# Nanobody variants against a bacterial DUF6984 domain-containing protein

Target, a bacterial DUF6984 domain-containing protein or one domain of it: MKNRRPTVQELSLIEFLVANAFVKIKDNWNGKLLVKPMSDGDMGSLCLCTDDRVSEEKRFFGKIASECKFVDKDGVVVIASLIIDTDGNLFELDIWKTNFEKLIEIPLTFEYLT

Starting nanobody (VHH): QVQLVESGGGLVQAGDSLRLSCAASGLDFSGYWMGWFRQAPGREREFVASISPRGDITYGTDSVKGRFAISRDNAKNTMYLQMNSLKPEDTAVYYCAAGLPGPNADKYRYWGQGTQVTVSS

Co-folded model of the target and the binder:
């Protein structure tokens, strides 16, 4: 899969997660973000990088920096987790639709995981 | 090096309680979902329960949910599984794991070596 710019809805979700992170996100990522869909059964998980770092060598999972939840159009709860790499840069958006079906639509509003 | 070390297993009788602990080192504990899985001889590994960095809990079955309680203490880098009203069918090796949300074992990056729980009638 090729890197692409995020959709408006993907960007809205990632911006919410960044704004509510427990740790500082190290990078000036806004406007540079690229995404690549993961093979997760179309639940919506994404690899994340910035366009100035696309050619970098292997990056490593660091930790979950932020989480939220939303309800998909079919009423199913979805958990979204923002992962940073070991350098503190955006690494992955993990989506767990709790019934494991395809994600229908990312909404415009989200709730913190409490 | 990341290490997850389970303790608290043993041989008990049906109806007894046990508390398992999982001590973690070498990772930023508060940045991971933590989970318990179990595997009985001749059976597939089974999801027991998981807990998010903030304390949100998922249980594998209603039987477990009513009898087992998962918790974590981020200050001590330790996760717990309180197991009450134990039954012979709870006999298994119990593994702690650290990773991403949900019951899917493939989402967990780090695993302990396991602790044996044996429940006799």
């Amino acid at each position: 899969m090729k890197n692409r710019r995020p959709t408006v809805q993907e960007l809205s979700l990632i911006e919410f997660l960044v704004a509510n992170a427990f740790v500082k996100i190290k990078d000036n990522w806004n406007g540079k973000l690229l995404v690549k869909p993961m093979s997760d059964g179309d639940m919506g998980s994404l690899c994340l990088c910035t366009d100035d770092r696309v050619s970098e060598e292997k990056r490593f999972f660091g930790k979950i920096a932020s989480e939220c939840k939303f309800v998909d159009k079919d009423g199913v709860v979805v958990i979204a987790s923002l992962i940073i790499d070991t350098d503190g840069n955006l690494f992955e958006l993990d989506i767990w639709k709790t019934n494991f079906e395809k994600l229908i639509e990312i909404p415009l509003t989200f709730e913190y995981l409490t | 090096q990341v290490q997850l070390v389970e303790s608290g297993g043993g041989l008990v009788q049906a109806g007894d309680s046990l508390r398992l602990s999982c001590a973690a080192s070498g990772l930023d504990f508060s940045g991971y979902w933590m989970g318990w899985f179990r595997q009985a001889p001749g059976r597939e590994r089974e999801f027991v329960a998981s807990i998010s960095p903030r304390g949100d809990i998922t249980y594998g079955t209603d039987s477990v949910k009513g009898r087992f309680a998962i918790s974590r203490d981020n200050a001590k880098n330790t996760m717990y599984l309180q197991m009450n009203s134990l039954k012979p069918e709870d006999t298994a090796v119990y593994y702690c794991a650290a990773g991403l949300p949900g019951p899917n074992a493939d989402k967990y990056r780090y695993w302990g070596q396991g602790t044996q729980v044996t429940v006799s009638s």

The site spans target strand residues G62, K63, I64, E67, I79, S81, I83, E92, D94 and W96, and loop residues F22, F61, T98, F100, L113 and T114. Numbering runs sequentially along each chain, without an antibody scheme, and residues below belong to the binder unless marked as the target's.

Every structure and outcome here is computed, and none is measured in an assay. Each variant is built on the running best, initially the starting nanobody, and its swaps carry forward only if predicted binding improves.

## 1. Y32L+S52G

In CDR1, Y32 rests against target F61 and hydrogen-bonds to the backbone of target G62. In CDR2, S52 grazes target E67. Predicted binding is reduced.

L32 keeps target F61 but lacks the hydrogen bond, and G52 has no consistent partner. D28 also loses target K63, and P101 loses target I79, suggesting that one or both swaps unsettle the loops.

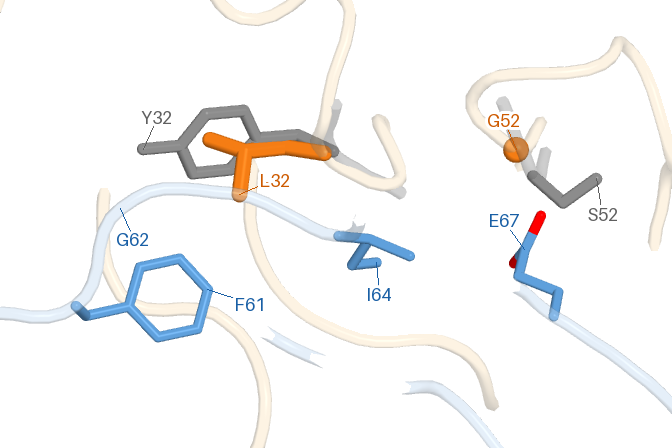
Y32L+S52G near target F61, G62 and E67, with old side chains gray, new ones orange and target residues blue. Dashes in these pictures mark polar contacts in a single prediction; the text goes by what most predictions agree on, which may be fewer bonds.

## 2. D28T

D28 in CDR1 lies against target K63 and forms a salt bridge with it. Predicted affinity falls sharply.

The complex can no longer be modelled reliably. Threonine is neutral, so the missing charge pair is a likely cause.

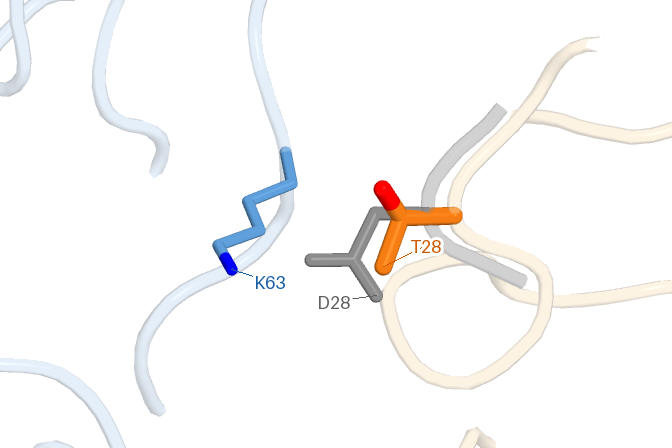
D28T beside target K63.

## 3. R54G+L100F

R54 in CDR2 contacts target F22 and T114 and hydrogen-bonds to the backbone of target L113. L100 in CDR3 sits among target F61, I64, I83 and D94. Predicted binding is greatly reduced.

No dependable arrangement emerges. Phenylalanine may crowd the leucine's pocket, although the two swaps are not separated here.

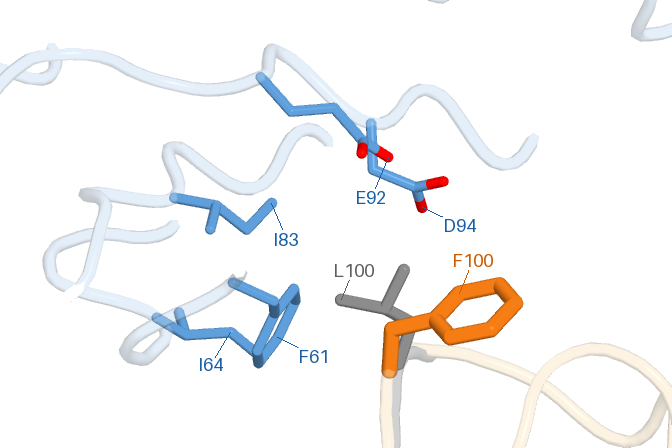
L100F laid onto the earlier design's pose, among target F61, I64, I83 and D94.

## 4. K107H

K107 in CDR3 forms a salt bridge with target D94. The swap brings a large fall in predicted affinity.

The nanobody's placement becomes uncertain. Histidine, shorter and mostly uncharged at neutral pH, probably cannot maintain the bridge.

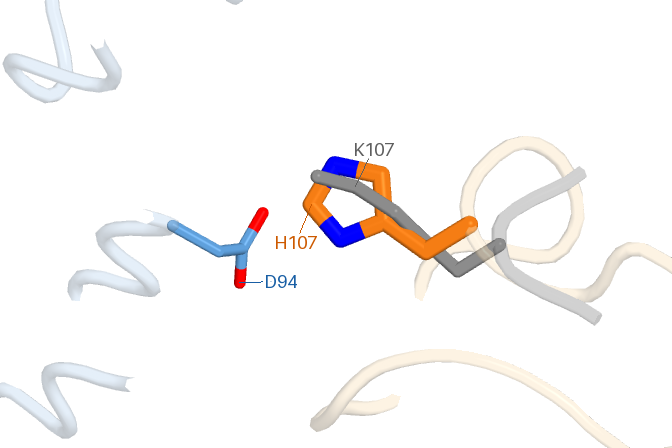
K107H beside target D94.

## 5. L100P

L100 occupies the pocket lined by target F61, I64, I83 and D94. With proline, predicted affinity falls.

P100 retains target F61 and D94 but leaves the two isoleucines, and P101 loses target I79. W33 and T58 gain target W96, and R54 forms a salt bridge with target E67. These additions apparently cannot offset an underfilled hydrophobic pocket.

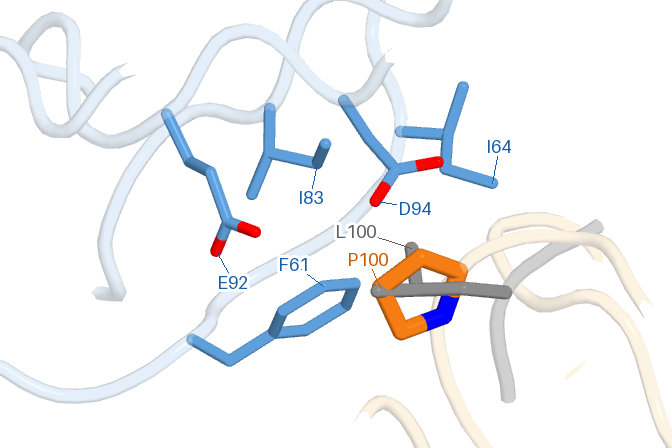
L100P among target F61, I64, I83 and D94.

## 6. R109K

R109 in CDR3 leans on target F61. Predicted binding is improved, and this variant becomes the running best.

K109 meets the same ring, while P101 gains target W96. The slimmer side chain may let CDR3 settle more closely, though its own contacts offer no explanation.

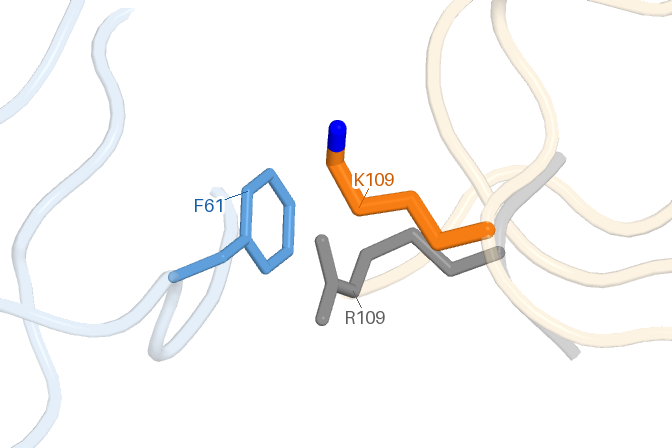
R109K beside target F61.

## 7. D28E

D28 still pairs with target K63. Predicted binding is reduced.

E28 preserves both the contact and the salt bridge, so the contacts do not explain the loss. Its extra methylene may make the geometry less favorable.

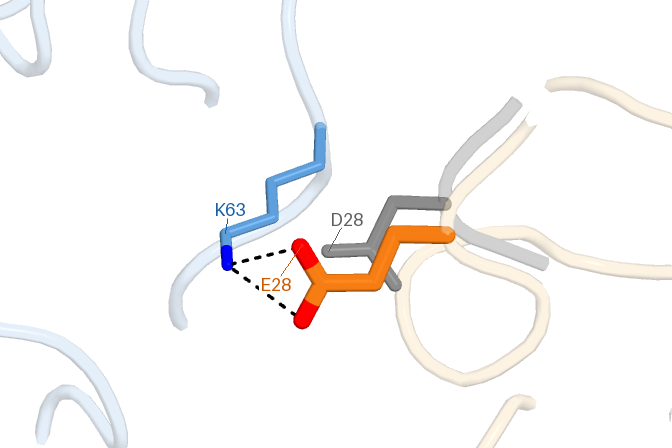
D28E beside target K63.

## 8. L100V+G102M

L100 contacts target F61, I64, I83 and D94, while G102, also in CDR3, skims target W96. Predicted affinity falls steeply.

The model is too uncertain to assign contacts. Valine could underfill the pocket, methionine could crowd the loop, or both.

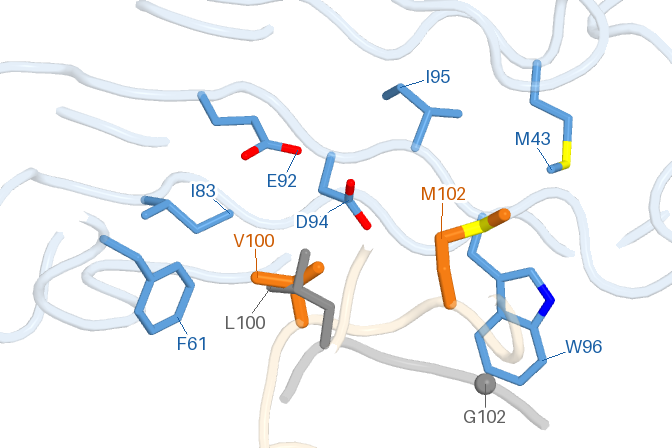
L100V+G102M near target F61, I83, D94 and W96.

## 9. G102V

G102, with its faint contact to target W96, now changes alone. Predicted binding is strongly reduced.

There is no trustworthy bound structure. This position probably needs glycine's small size or its freedom to adopt unusual backbone angles.

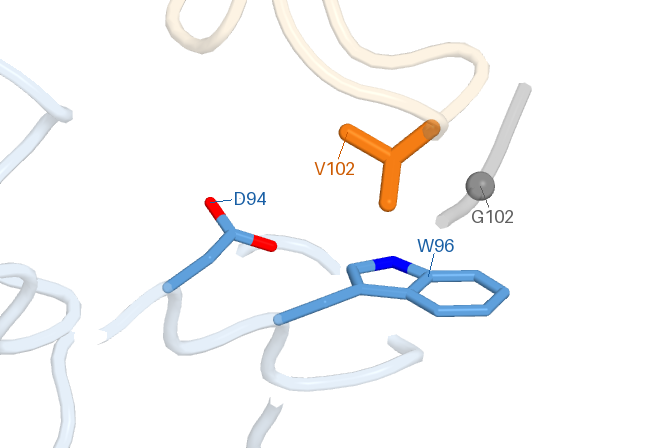
G102V near target D94 and W96.

## 10. P101Y+K109L

In CDR3, P101 lies across target I79, S81 and W96, and K109 touches target F61. A large fall in predicted affinity follows.

The binding mode is unresolved. Tyrosine adds bulk and removes proline's backbone restraint, while leucine removes a charge; either swap could be responsible.

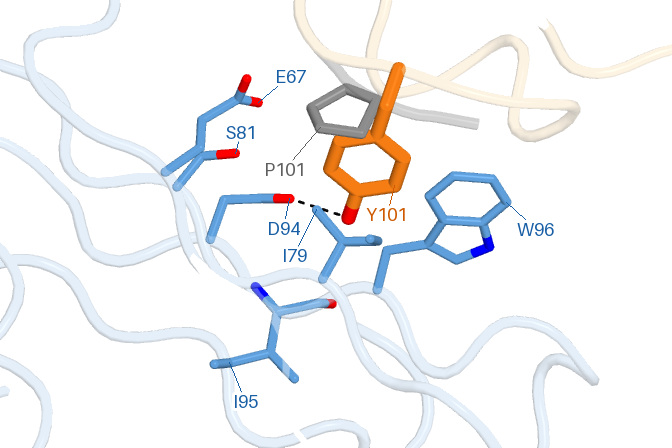
P101Y near target I79, S81 and W96.

## 11. S52K+P103G

S52 lightly contacts target E67, and P103 in CDR3 nestles against target W96 and F100. Predicted binding is much reduced.

The nanobody cannot be placed with confidence. Glycine gives up a ring suited to aromatic surfaces, and lysine may be too long despite the nearby acid.

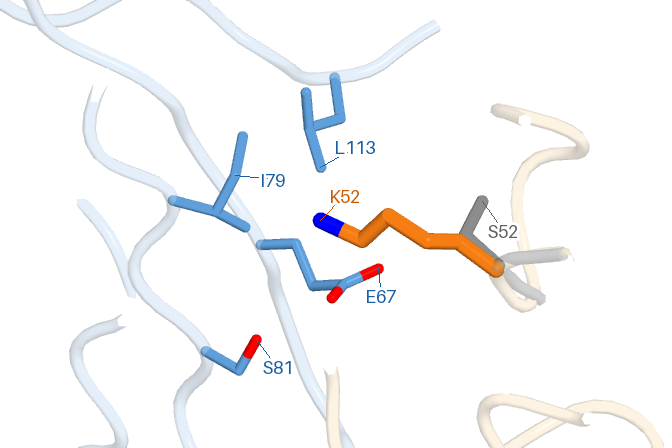
S52K laid onto the earlier design's pose, near target E67, I79, S81 and L113.

## 12. Y32F+P53L

Y32 contacts target F61 and hydrogen-bonds to the backbone of target G62. P53 in CDR2 just reaches target E67. Predicted affinity rises, and both swaps join R109K in the running best.

F32 loses the hydrogen bond but lies against target F61 and K63, and L53 reaches target I64. W33 gains target W96, and R54 now also rests on target L113. Broader nonpolar contact plausibly explains the gain, though neither swap is isolated.

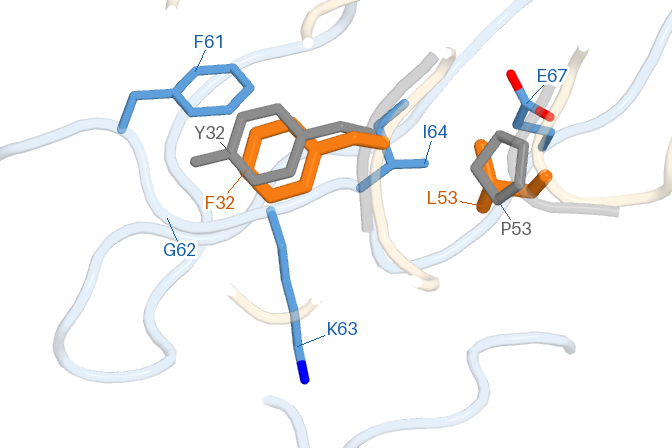
Y32F+P53L near target F61, G62, K63, I64 and E67.

## 13. L100Y+P101R

L100 meets target F61, I64, I83 and D94, and P101 covers target I79, S81 and W96. Predicted binding is greatly reduced.

Y100 keeps the pocket contacts and hydrogen-bonds to target E92. R101 keeps target W96 and forms a salt bridge with target D94, but leaves target I79 and S81. K107 pairs with target E92 and Y110 bonds to the backbone of target F61, while R54 loses its bond to target L113. The new polar contacts may not repay the cost of burying polar groups and losing proline's rigidity.

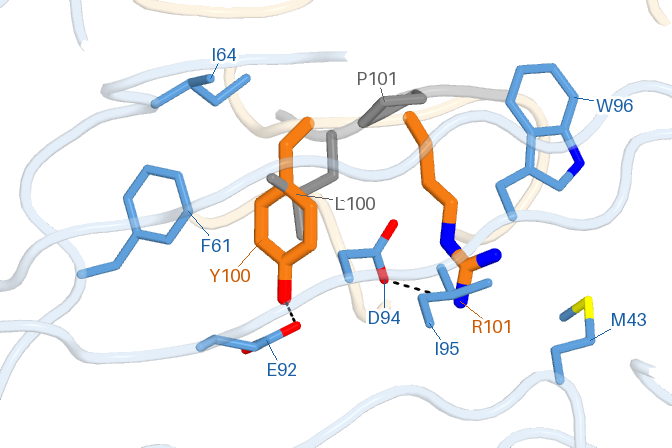
L100Y+P101R near target F61, I64, E92, D94 and W96.

## 14. W33Y+R54G

W33 in CDR1 hydrogen-bonds to target E67 and lies against target E67 and W96. R54 contacts target L113 and T114, bonding to the former's backbone. Predicted binding is essentially unchanged, so the running best stays.

Y33 keeps the hydrogen bond and trades target W96 for target I64. G54 only brushes target T114, and P101 loses target S81. The arginine seems dispensable, which points toward L100F as the problem in variant 3, albeit on a different background.

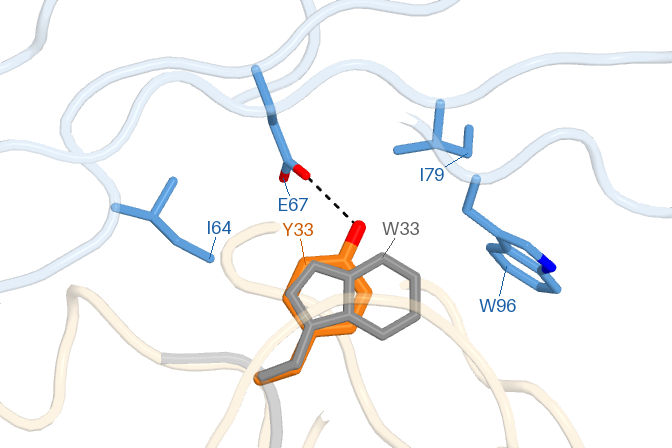
W33Y near target I64, E67, I79 and W96.

## 15. L100I

L100, seated among target F61, I64, I83 and D94, becomes its isomer. Predicted affinity falls sharply.

I100 touches the same residues, so the contacts leave this unexplained. Branching nearer the backbone may strain the loop or spoil the fit.

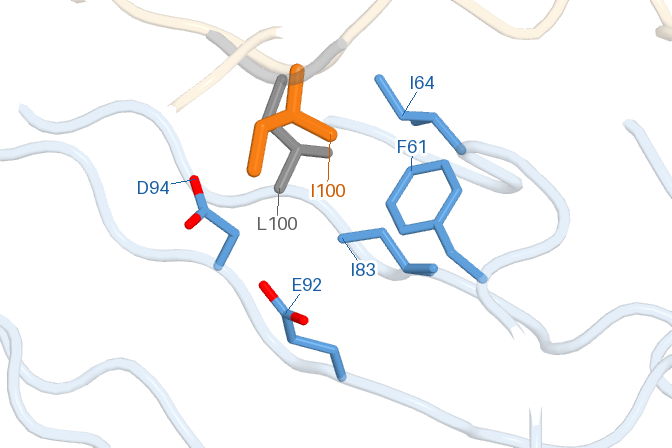
L100I among target F61, I64, I83 and D94.

## 16. G31R+F32W

G31 in CDR1 shares a backbone hydrogen bond with target I64, and F32 contacts target F61 and K63. Predicted binding is severely reduced.

No reliable complex results. Both swaps add bulk where CDR1 closely approaches the target strand, and either might push them apart.

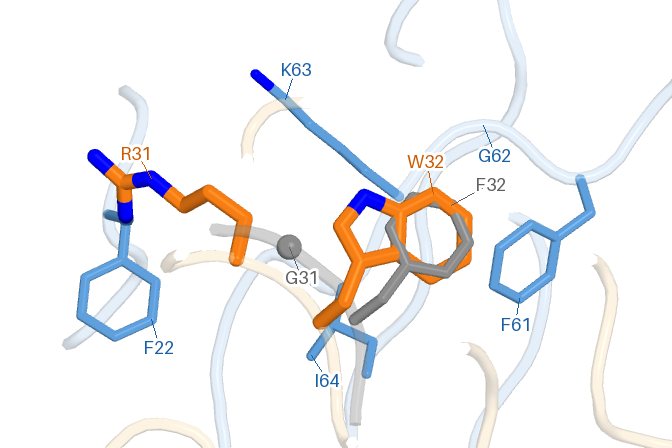
G31R+F32W near target F61, G62, K63 and I64.

## 17. R54G+I57L

R54 contacts target L113 and T114 and bonds to the former's backbone. I57, also in CDR2, has no regular partner. Predicted binding is improved, and the running best takes both swaps.

G54 makes a backbone-to-backbone hydrogen bond with target T114, and L57 grazes target I79 and L113. D56 also hydrogen-bonds to target T114, L53 gains target E67, and Y59 gains target W96. CDR2 appears to reseat itself. Since R54G brings no gain alongside W33Y, the benefit may depend on its partner swap.

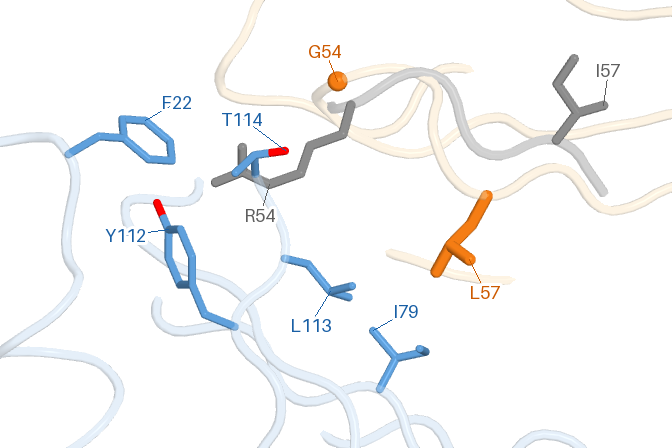
R54G+I57L near target F22, I79, L113 and T114.

## 18. L100D

L100 again starts against target F61, I64, I83 and D94. The fall in predicted affinity is large.

D100 keeps target F61 and D94 but loses both isoleucines, and its negative charge sits near target E92 and D94. Repulsion probably compounds the lost hydrophobic contact.

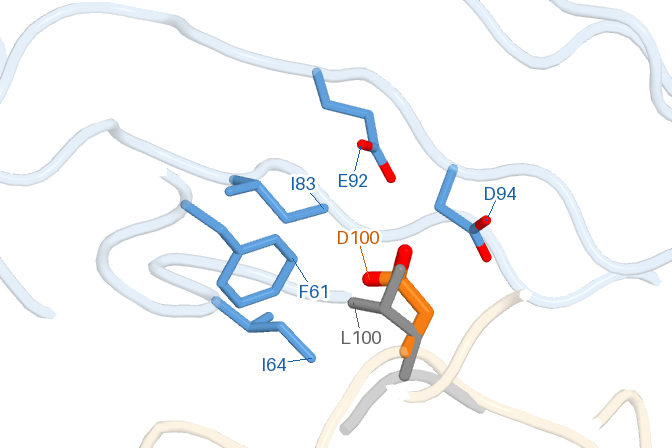
L100D among target F61, I64, I83, E92 and D94.

## 19. W33F+S52F

W33 contacts target E67 and W96 and hydrogen-bonds to the glutamate, which S52 only skims. Predicted binding is strongly reduced.

F33 has just a faint contact with target I64, while F52 reaches target I79 and L113. Unlike tryptophan or tyrosine, phenylalanine cannot donate the hydrogen bond. That may matter, but so may the bulk at position 52.

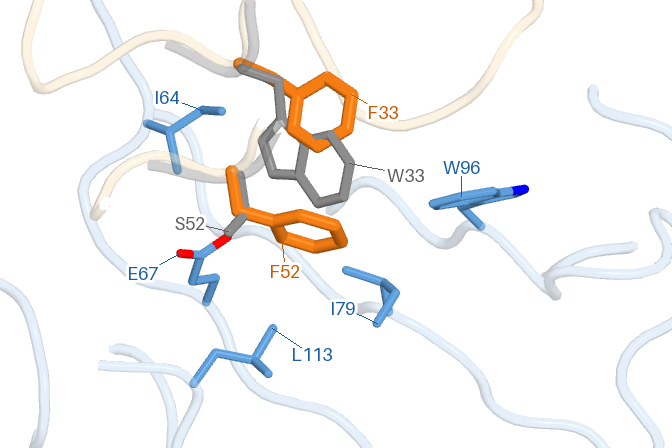
W33F+S52F near target I64, E67, I79, W96 and L113.

## The final design and what the target favors

The overall best is variant 17, carrying Y32F+P53L+R54G+I57L+R109K. Its predicted binding is greatly improved over the start, and its interface is modelled confidently.

Final nanobody: QVQLVESGGGLVQAGDSLRLSCAASGLDFSGFWMGWFRQAPGREREFVASISLGGDLTYGTDSVKGRFAISRDNAKNTMYLQMNSLKPEDTAVYYCAAGLPGPNADKYKYWGQGTQVTVSS

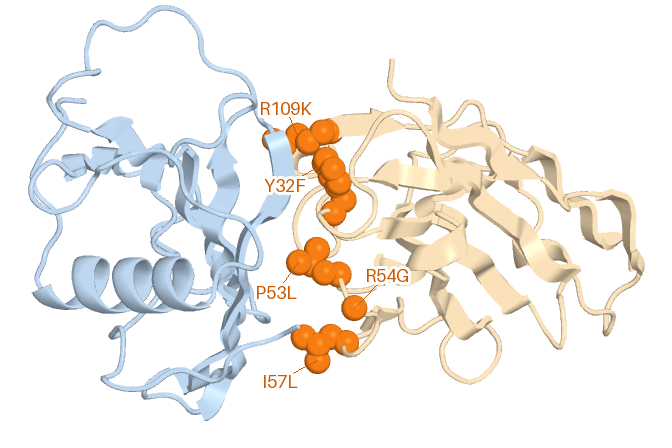
The whole final complex, with the target pale blue, the binder pale orange and side chains that differ from the start as orange spheres.

In CDR3, the predictions favor leucine at position 100, fitted among target F61, I64, I83 and D94. Proline, isoleucine and aspartate each lower predicted affinity alone, as do phenylalanine, valine and tyrosine in paired swaps. The favored loop continues with P101 over target I79, S81 and W96, glycine at 102, and P103 against target W96 and F100. Lysine is preferred at 107 to pair with target D94, and at 109 beside target F61.

In CDR1, the predictions favor aspartate at 28 for target K63, over both threonine and glutamate. Paired swaps more tentatively support glycine at 31 against the backbone of target I64, phenylalanine at 32 by target F61 and K63, and an aromatic hydrogen-bond donor at 33 for target E67.

CDR2 appears more adaptable. Its favored form keeps the small S52, sets L53 against target F22, I64 and E67, and includes L57. G54 and D56 hydrogen-bond to target T114, and Y59 meets target W96.

Overall, the predictions argue against reshaping positions 100 to 103, removing either salt bridge, or placing an acid near target E92 and D94. Variants with added bulk at 31, 32 or 52 are also disfavored.